Designing a minibinder for an EF-hand domain pair from Hexamita inflata

The target is an EF-hand domain pair from Hexamita inflata, possibly one domain of a larger protein. The site is a mostly helical surface toward its C-terminal end, where leucines, methionines and aromatic residues sit among lysines.

Target sequence: MQQQHILEMFNQLQQNDKVTQQQFIELLNQFLGLNVNQLILQNVCKLIKADQLIDYSQFDKLLYIFSSYNNDQKLAYFYALDNKTLLIGKTELFLIMEHIKIHLSQAALFKLFEMFSVDGALSPSSFLLLYDYVLKMASMK

Starting binder, 67 residues: SQDEEDVAAVEALVEQGEKYAAEGGPNSVIVDMLEDVLYIAAKSPGVSLELQKEAFDRFMNILDANQ

The predicted pose of the binder on its target:
């Protein structure tokens, strides 16, 4: 049912099986009551390797991200890579840190991951704590 | 015995970081010391996760006070 509704929204907007980022922003803000600007969308699209034209798979993923992120861009990055499991691993953390251009060594990032993870995974709350510490460390270098 | 040296090195870095901060040393050097702790922990099974967390917390307290 939810998947059928998402497909119907995509099909109302699509041309050649693609939706523009501007069409997507209008959908989010006007019909779903979200407050997403173009810069936030572009940053998330870069992380998930989407361009200005969004196919259905990317549309569905972006809808998940922006319905879940609670106006916190850090959480948008988490939901971009959690595959709807509410957990991310070391690889996903490193992709996010590379995306935001953090200048800490891989060894340091790995040990920070170990400190904040449970069974090799980060929850959203653990990720937010780690993210804030990493930003603090990077900003002071 | 390498494990004991690594534990002592971590403990020394924390004490050095606290002293350096008290002397007004720049935060960039304090972060470098913390990264050294994390490097030692990455290669040393003798540095327990509990010690790593304690050292991390003490360094974060230093950095918060210097904001």
């Amino acid at each position: 049912m939810q998947q059928q509704h998402i497909l119907e929204m995509f099909n109302q907007l699509q041309q050649n099986d693609k939706v523009t980022q501007q069409q997507f922003i209008e959908l989010l803000n006007q019909f779903l009551g979200l407050n997403v600007n173009q810069l936030i969308l572009q940053n998330v699209c870069k992380l998930i390797k989407a361009d200005q034209l969004i196919d259905y798979s990317q549309f569905d993923k972006l809808l998940y991200i922006f319905s879940s992120y609670n106006n916190d861009q850090k959480l948008a990055y988490f939901y971009a890579l959690d595959n709807k499991t509410l957990l991310i691993g070391k690889t996903e953390l490193f992709l996010i840190m590379e995306h935001i251009k953090i200048h800490l060594s891989q060894a340091a990032l790995f040990k920070l991951f170990e400190m904040f993870s449970v069974d090799g995974a980060l929850s959203p709350s653990s990720f937010l704590l780690l993210y804030d510490y990493v930003l603090k460390m990077a900003s002071m270098k | 015995s390498q494990d004991e040296e690594d534990v002592a090195a971590v403990e020394a870095l924390v004490e050095q970081g606290e002293k350096y901060a008290a002397e007004g040393g720049p935060n960039s050097v304090i972060v470098d010391m913390l990264e050294d702790v994390l490097y030692i922990a990455a290669k040393s099974p003798g540095v327990s996760l509990e010690l790593q967390k304690e050292a991390f917390d003490r360094f974060m307290n230093i950095l918060d006070a210097n904001q």

The binder meets the site with its second and third helices. All structures and outcomes here are computed, and none has been confirmed by experiment. Each design is made from, and compared with, the working design, meaning the best so far. Residues belong to the binder unless marked as the target's.

With Val31 to Ile and Asp32 to Glu in helix 2, the binder is predicted to bind more weakly. Ile31 adds target Met140 to valine's contacts with target Met137 and Lys141, but Glu32 loses aspartate's slight touch on that lysine. Ser28's backbone hydrogen bond to target Met140 also disappears.

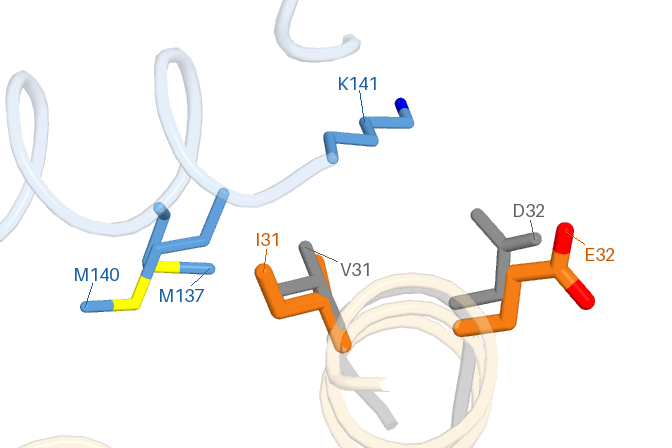
Val31 to Ile and Asp32 to Glu beside target Met137, Met140 and Lys141, with old side chains gray, new ones orange and target residues blue. Only one of the repeated predictions is pictured each time, with dashes for its possible hydrogen bonds; the text follows the consensus of the predictions, so the two can differ.

Phe56 to Tyr, in helix 3, sends predicted affinity sharply down, leaving no reliable pose. The phenylalanine packs against target Leu112, Met115, Phe116 and Tyr133, a greasy patch that may have neither room nor a partner for the added hydroxyl.

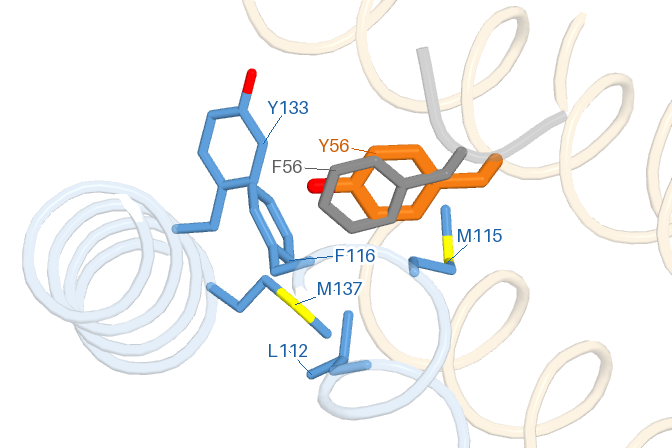
Phe56 to Tyr among target Leu112, Met115, Phe116 and Tyr133.

Asp32 to Tyr with Glu35 to Gln is expected to make a far inferior binder, and its placement is uncertain. Asp32 only grazes target Lys141, whereas Glu35, also in helix 2, forms a salt bridge with it and rests on target Leu104. Neutral glutamine cannot supply that charge.

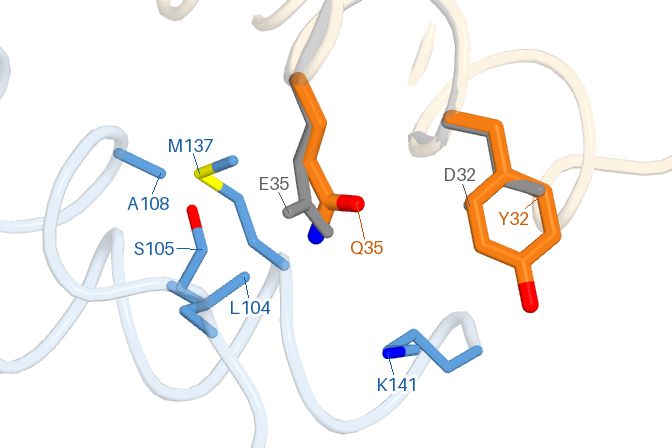
Asp32 to Tyr and Glu35 to Gln near target Leu104 and Lys141.

Carrying Glu35 to Pro and Leu38 to Met, the binder is modelled as much weaker, with no dependable pose. Proline removes the acid and may distort helix 2, while flexible methionine may fit less snugly where Leu38 meets target Ala108, Lys111 and Leu112.

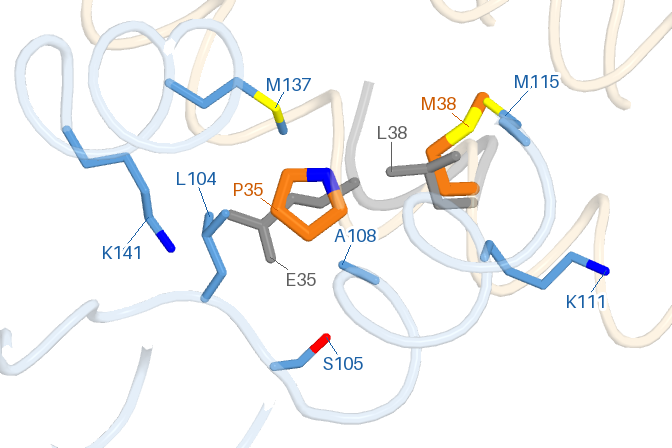
Glu35 to Pro and Leu38 to Met, overlaid on the earlier pose, near target Ala108, Lys111 and Lys141.

Ala41 to Leu and Gln52 to Phe bring a large drop in predicted affinity and an unresolved pose. Ala41 in helix 2 packs against target Lys111, and Gln52 in helix 3 hydrogen-bonds to it. The bulkier replacements may crowd the lysine, and phenylalanine cannot keep that bond.

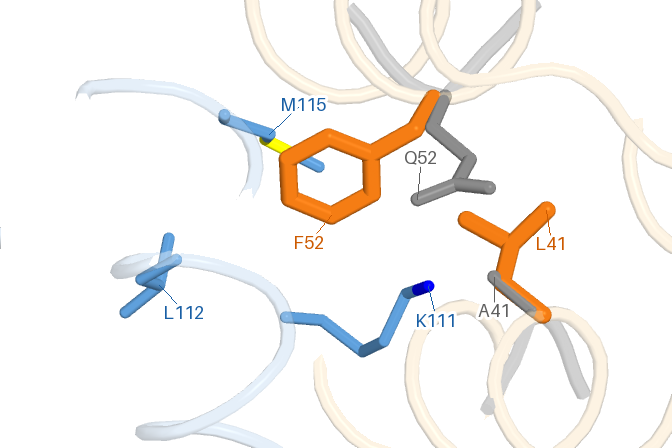
Ala41 to Leu and Gln52 to Phe, overlaid on the earlier pose, around target Lys111.

Glu35 to Ser with Gln67 to Asp is expected to leave binding far poorer, again without a settled pose. Terminal Gln67 only brushes target Lys136 and Met140, so the likelier cause is short, neutral serine giving up the salt bridge.

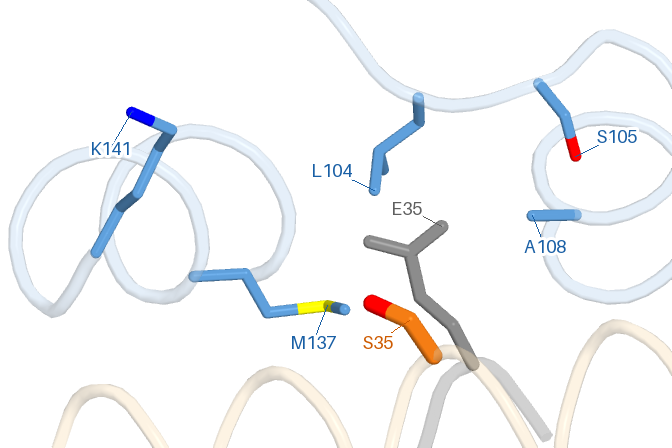
Glu35 to Ser near target Leu104 and Lys141.

With Leu38 to Gln and Phe56 to His, the binder is predicted to be far weaker and cannot be placed reliably. Both original residues pack against target Leu112, and polar replacements are presumably costly to bury there.

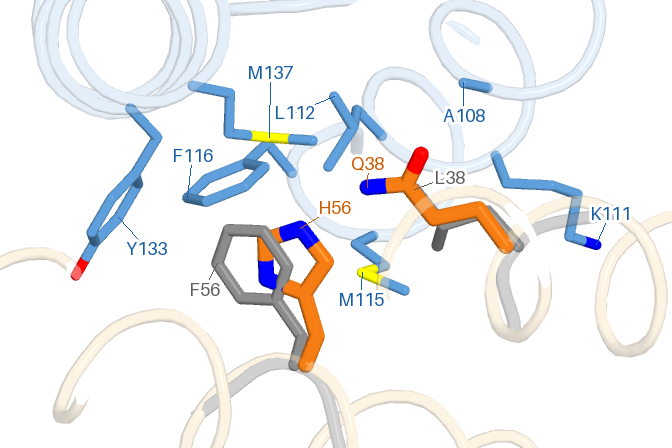
Leu38 to Gln and Phe56 to His, overlaid on the earlier pose, near target Leu112 and Met115.

Glu35 to Gln and Met60 to Gln lower predicted affinity steeply, and no clear pose emerges. Besides losing the acid, this design puts a polar amide in helix 3 where methionine lies against target Tyr133 and Met137. Either could be responsible.

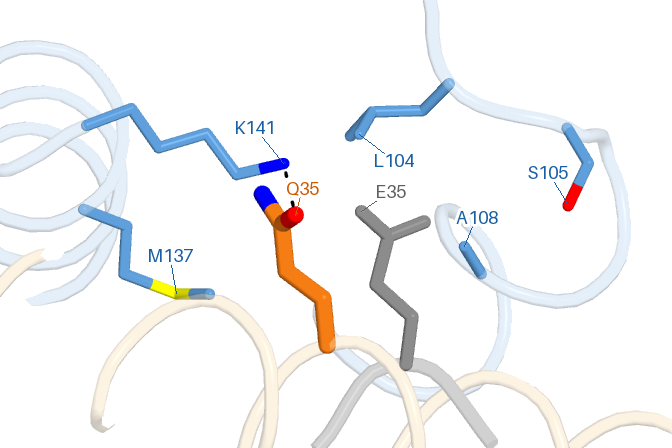
Glu35 to Gln near target Leu104 and Lys141.

Met60 to Trp with Leu63 to Val is expected to give a much poorer binder, with no trustworthy pose. Tryptophan adds bulk by target Tyr133, while valine, shorter and less suited to a helix, may lose leucine's contact with target Met140.

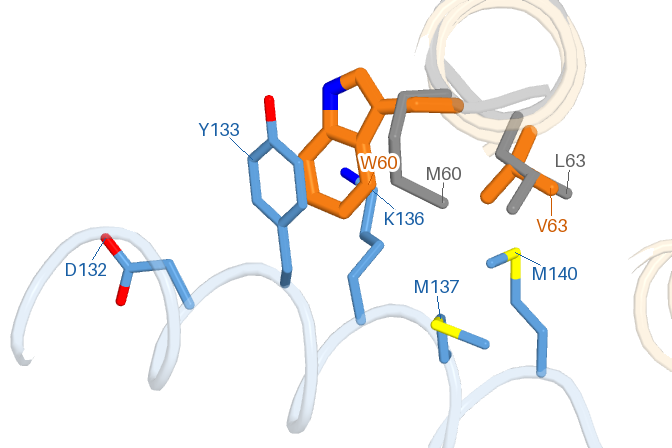
Met60 to Trp and Leu63 to Val near target Tyr133, Met137 and Met140.

Carrying Ser28 to Asp and Phe56 to Ile, the binder is modelled as weaker, and its pose is in doubt. Ser28 in helix 2 lies against target Lys141, where an acid looks plausible, but branched isoleucine may cover the hydrophobic patch less well than a flat ring.

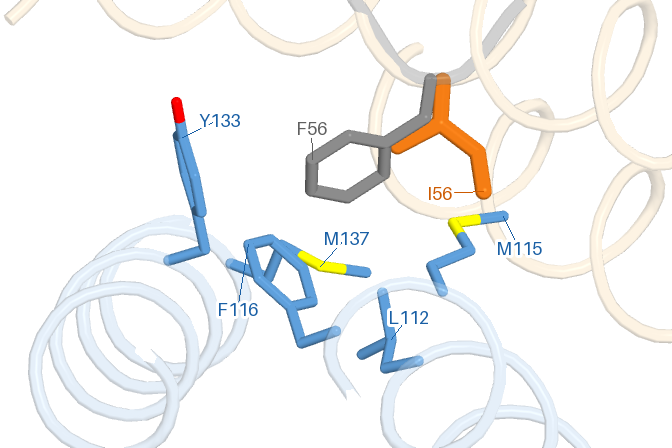
Phe56 to Ile, overlaid on the earlier pose, among target Leu112, Met115 and Tyr133.

Glu35 to Gly and Phe56 to Met cut predicted affinity heavily and leave the placement uncertain. Glycine forfeits the salt bridge and may loosen the helix. Methionine is hydrophobic but lacks phenylalanine's rigid face.

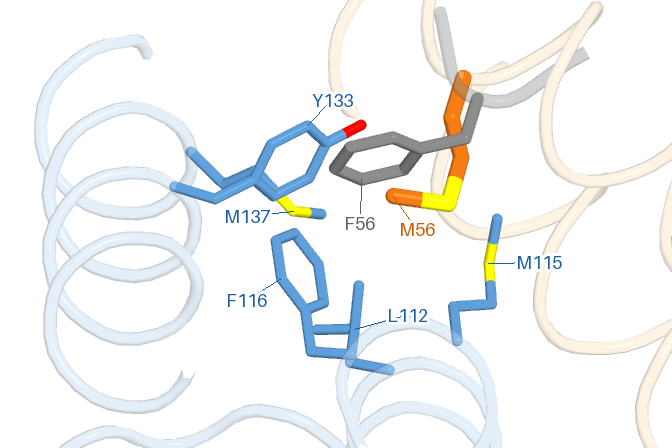
Phe56 to Met among target Leu112, Met115 and Tyr133.

Ser28 to Ile alone is expected to make an inferior binder, with no reliable pose. Serine sits close to target Met140 and Lys141, so a larger, branched side chain may not fit.

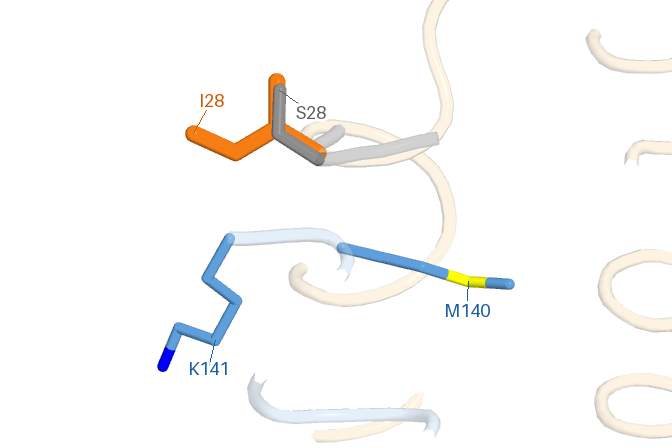
Ser28 to Ile beside target Met140 and Lys141.

With Tyr39 to Glu in helix 2, the binder is predicted to be stronger. Tyrosine only skims target Ala107, whereas glutamate hydrogen-bonds to target Ser105 in the adjoining loop, apparently making better use of this polar edge. Glu39 enters the working design.

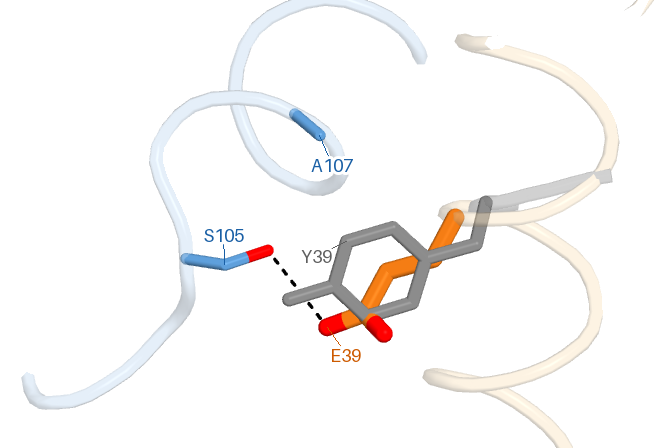
Tyr39 to Glu beside target Ser105 and Ala107.

Met60 to Trp alone takes predicted affinity down. The ring keeps methionine's contacts with target Tyr133 and Met137 and reaches target Lys136, but Phe56 loses touch with target Phe116. The contacts do not clearly explain the decline.

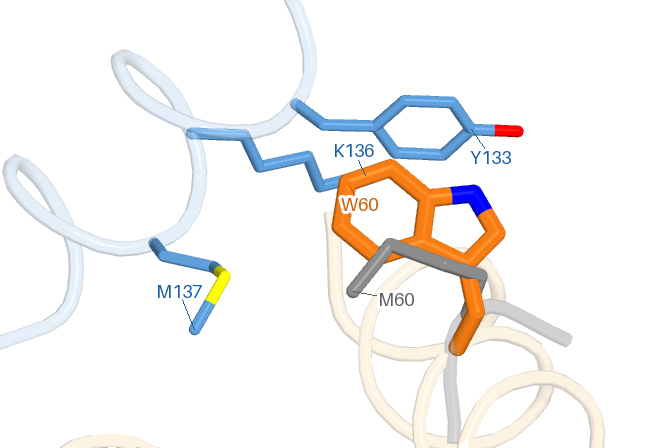
Met60 to Trp against target Tyr133, Lys136 and Met137.

Glu35 to Ser with Ala42 to Glu is expected to make the binder far inferior, and the pose is unresolved. Ala42 in helix 2 rests on target Ala107 and Lys111. Any attraction between the new acid and that lysine seems unable to offset losing Glu35.

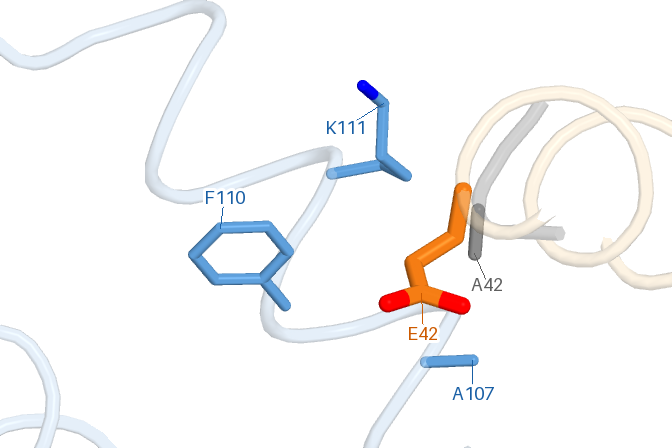
Ala42 to Glu near target Ala107, Phe110 and Lys111.

Carrying Asp36 to Arg and Ala42 to Tyr, the binder is predicted to bind more tightly. Position 36 in helix 2 has no lasting target contact before or after. Tyr42 keeps alanine's contacts and extends to target Phe110, so aromatic packing is the likelier source of the gain, though it is not isolated. Both changes are kept.

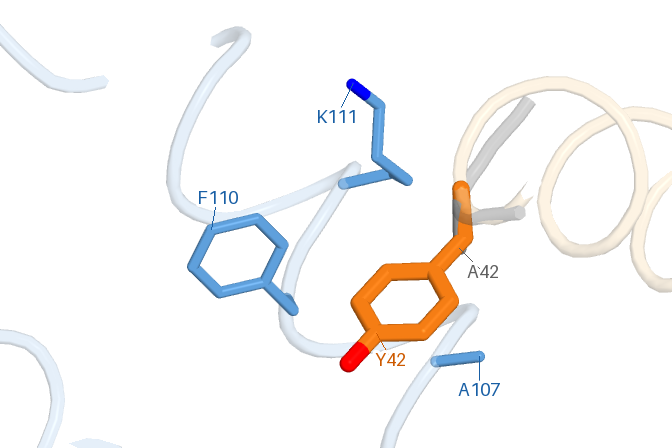
Ala42 to Tyr against target Ala107, Phe110 and Lys111.

Gln52 to Ser with Met60 to Trp raises predicted affinity. Serine gives up glutamine's hydrogen bond to the backbone of target Lys111 and only grazes that residue and target Met115. Trp60 again reaches target Lys136. Elsewhere, Glu39 settles against target Ser105, Ala107 and Ala108, and Ser28 loses its backbone hydrogen bond. Since tryptophan alone fared worse earlier, the smaller Ser52 or the intervening changes may let the helices shift to accommodate it. The pair joins the working design.

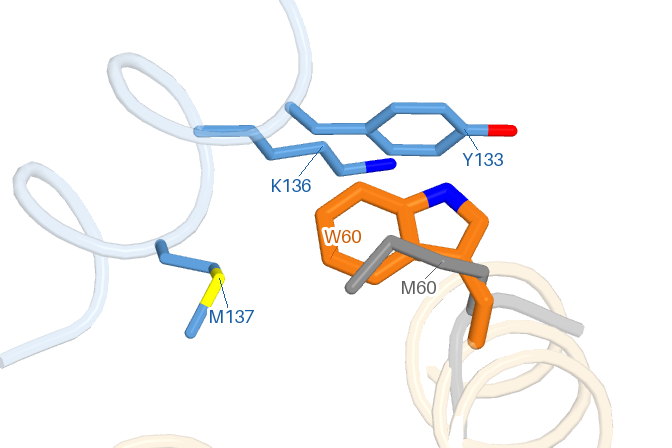
Met60 to Trp beside target Tyr133, Lys136 and Met137.

Lys43 to Glu, in helix 2, is expected to leave binding on par with the working design. Either side chain merely brushes target Ala107, so charge seems to matter little here. Lys43 stays.

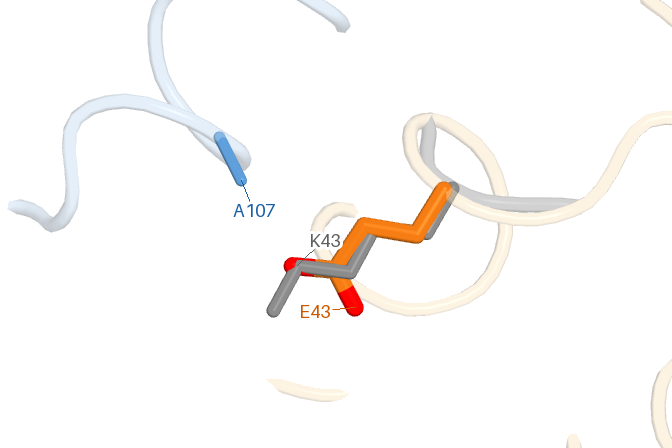
Lys43 to Glu near target Ala107.

With Tyr42 to His and Phe56 to Ala, the binder is modelled as much weaker. Histidine retains most of tyrosine's contacts but loses target Glu114. Alanine loses target Leu112 and scarcely reaches target Met115 and Tyr133, likely leaving a cavity. Ser28 regains its hydrogen bond, Leu38 reaches target Met137 and Leu49 meets target Glu114, but these do not compensate.

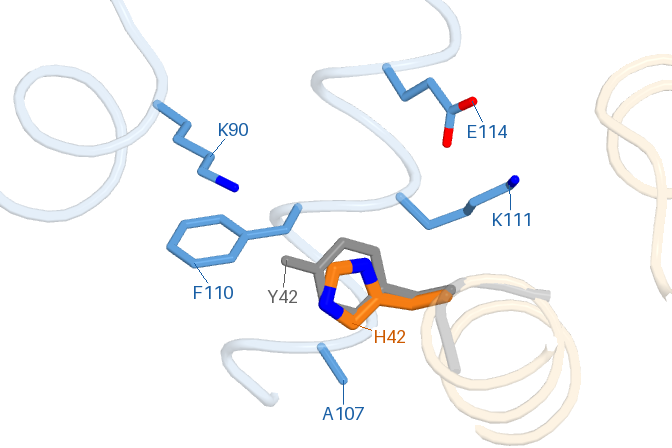
Tyr42 to His near target Ala107, Phe110, Lys111 and Glu114.

The best design overall carries Asp36 to Arg, Tyr39 to Glu, Ala42 to Tyr, Gln52 to Ser and Met60 to Trp. It is predicted to bind far better than the starting binder, with a confidently modelled interface.

Final sequence: SQDEEDVAAVEALVEQGEKYAAEGGPNSVIVDMLERVLEIAYKSPGVSLELSKEAFDRFWNILDANQ

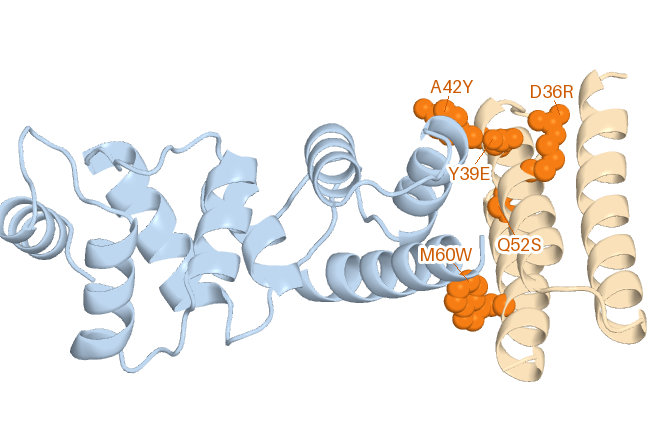
The final complex, with the target pale blue, the binder pale orange and side chains that differ from the start as orange spheres.

The predictions favor a hydrophobic center, with Phe56 against target Leu112, Met115 and Tyr133 and Leu38 beside it. Every design replacing Phe56 fares worse, though only tyrosine is tried alone. Val31, Leu34 and Leu63 extend this nonpolar face over target Met137 and Met140. An aromatic side chain at 42 appears to suit target Phe110, while Trp60 is favored only in the later setting that includes Ser52.

Around that center, the predictions favor acids with specific partners: Glu39 at target Ser105, Glu35 and Asp32 at target Lys141, and Asp64 at target Lys136. Every design lacking Glu35 is predicted to bind far more weakly, although each carries a second change, and Asp64 is never varied. The predictions argue against polar or small residues in the center, a branched side chain at 28, and added bulk at 41 and 52 together.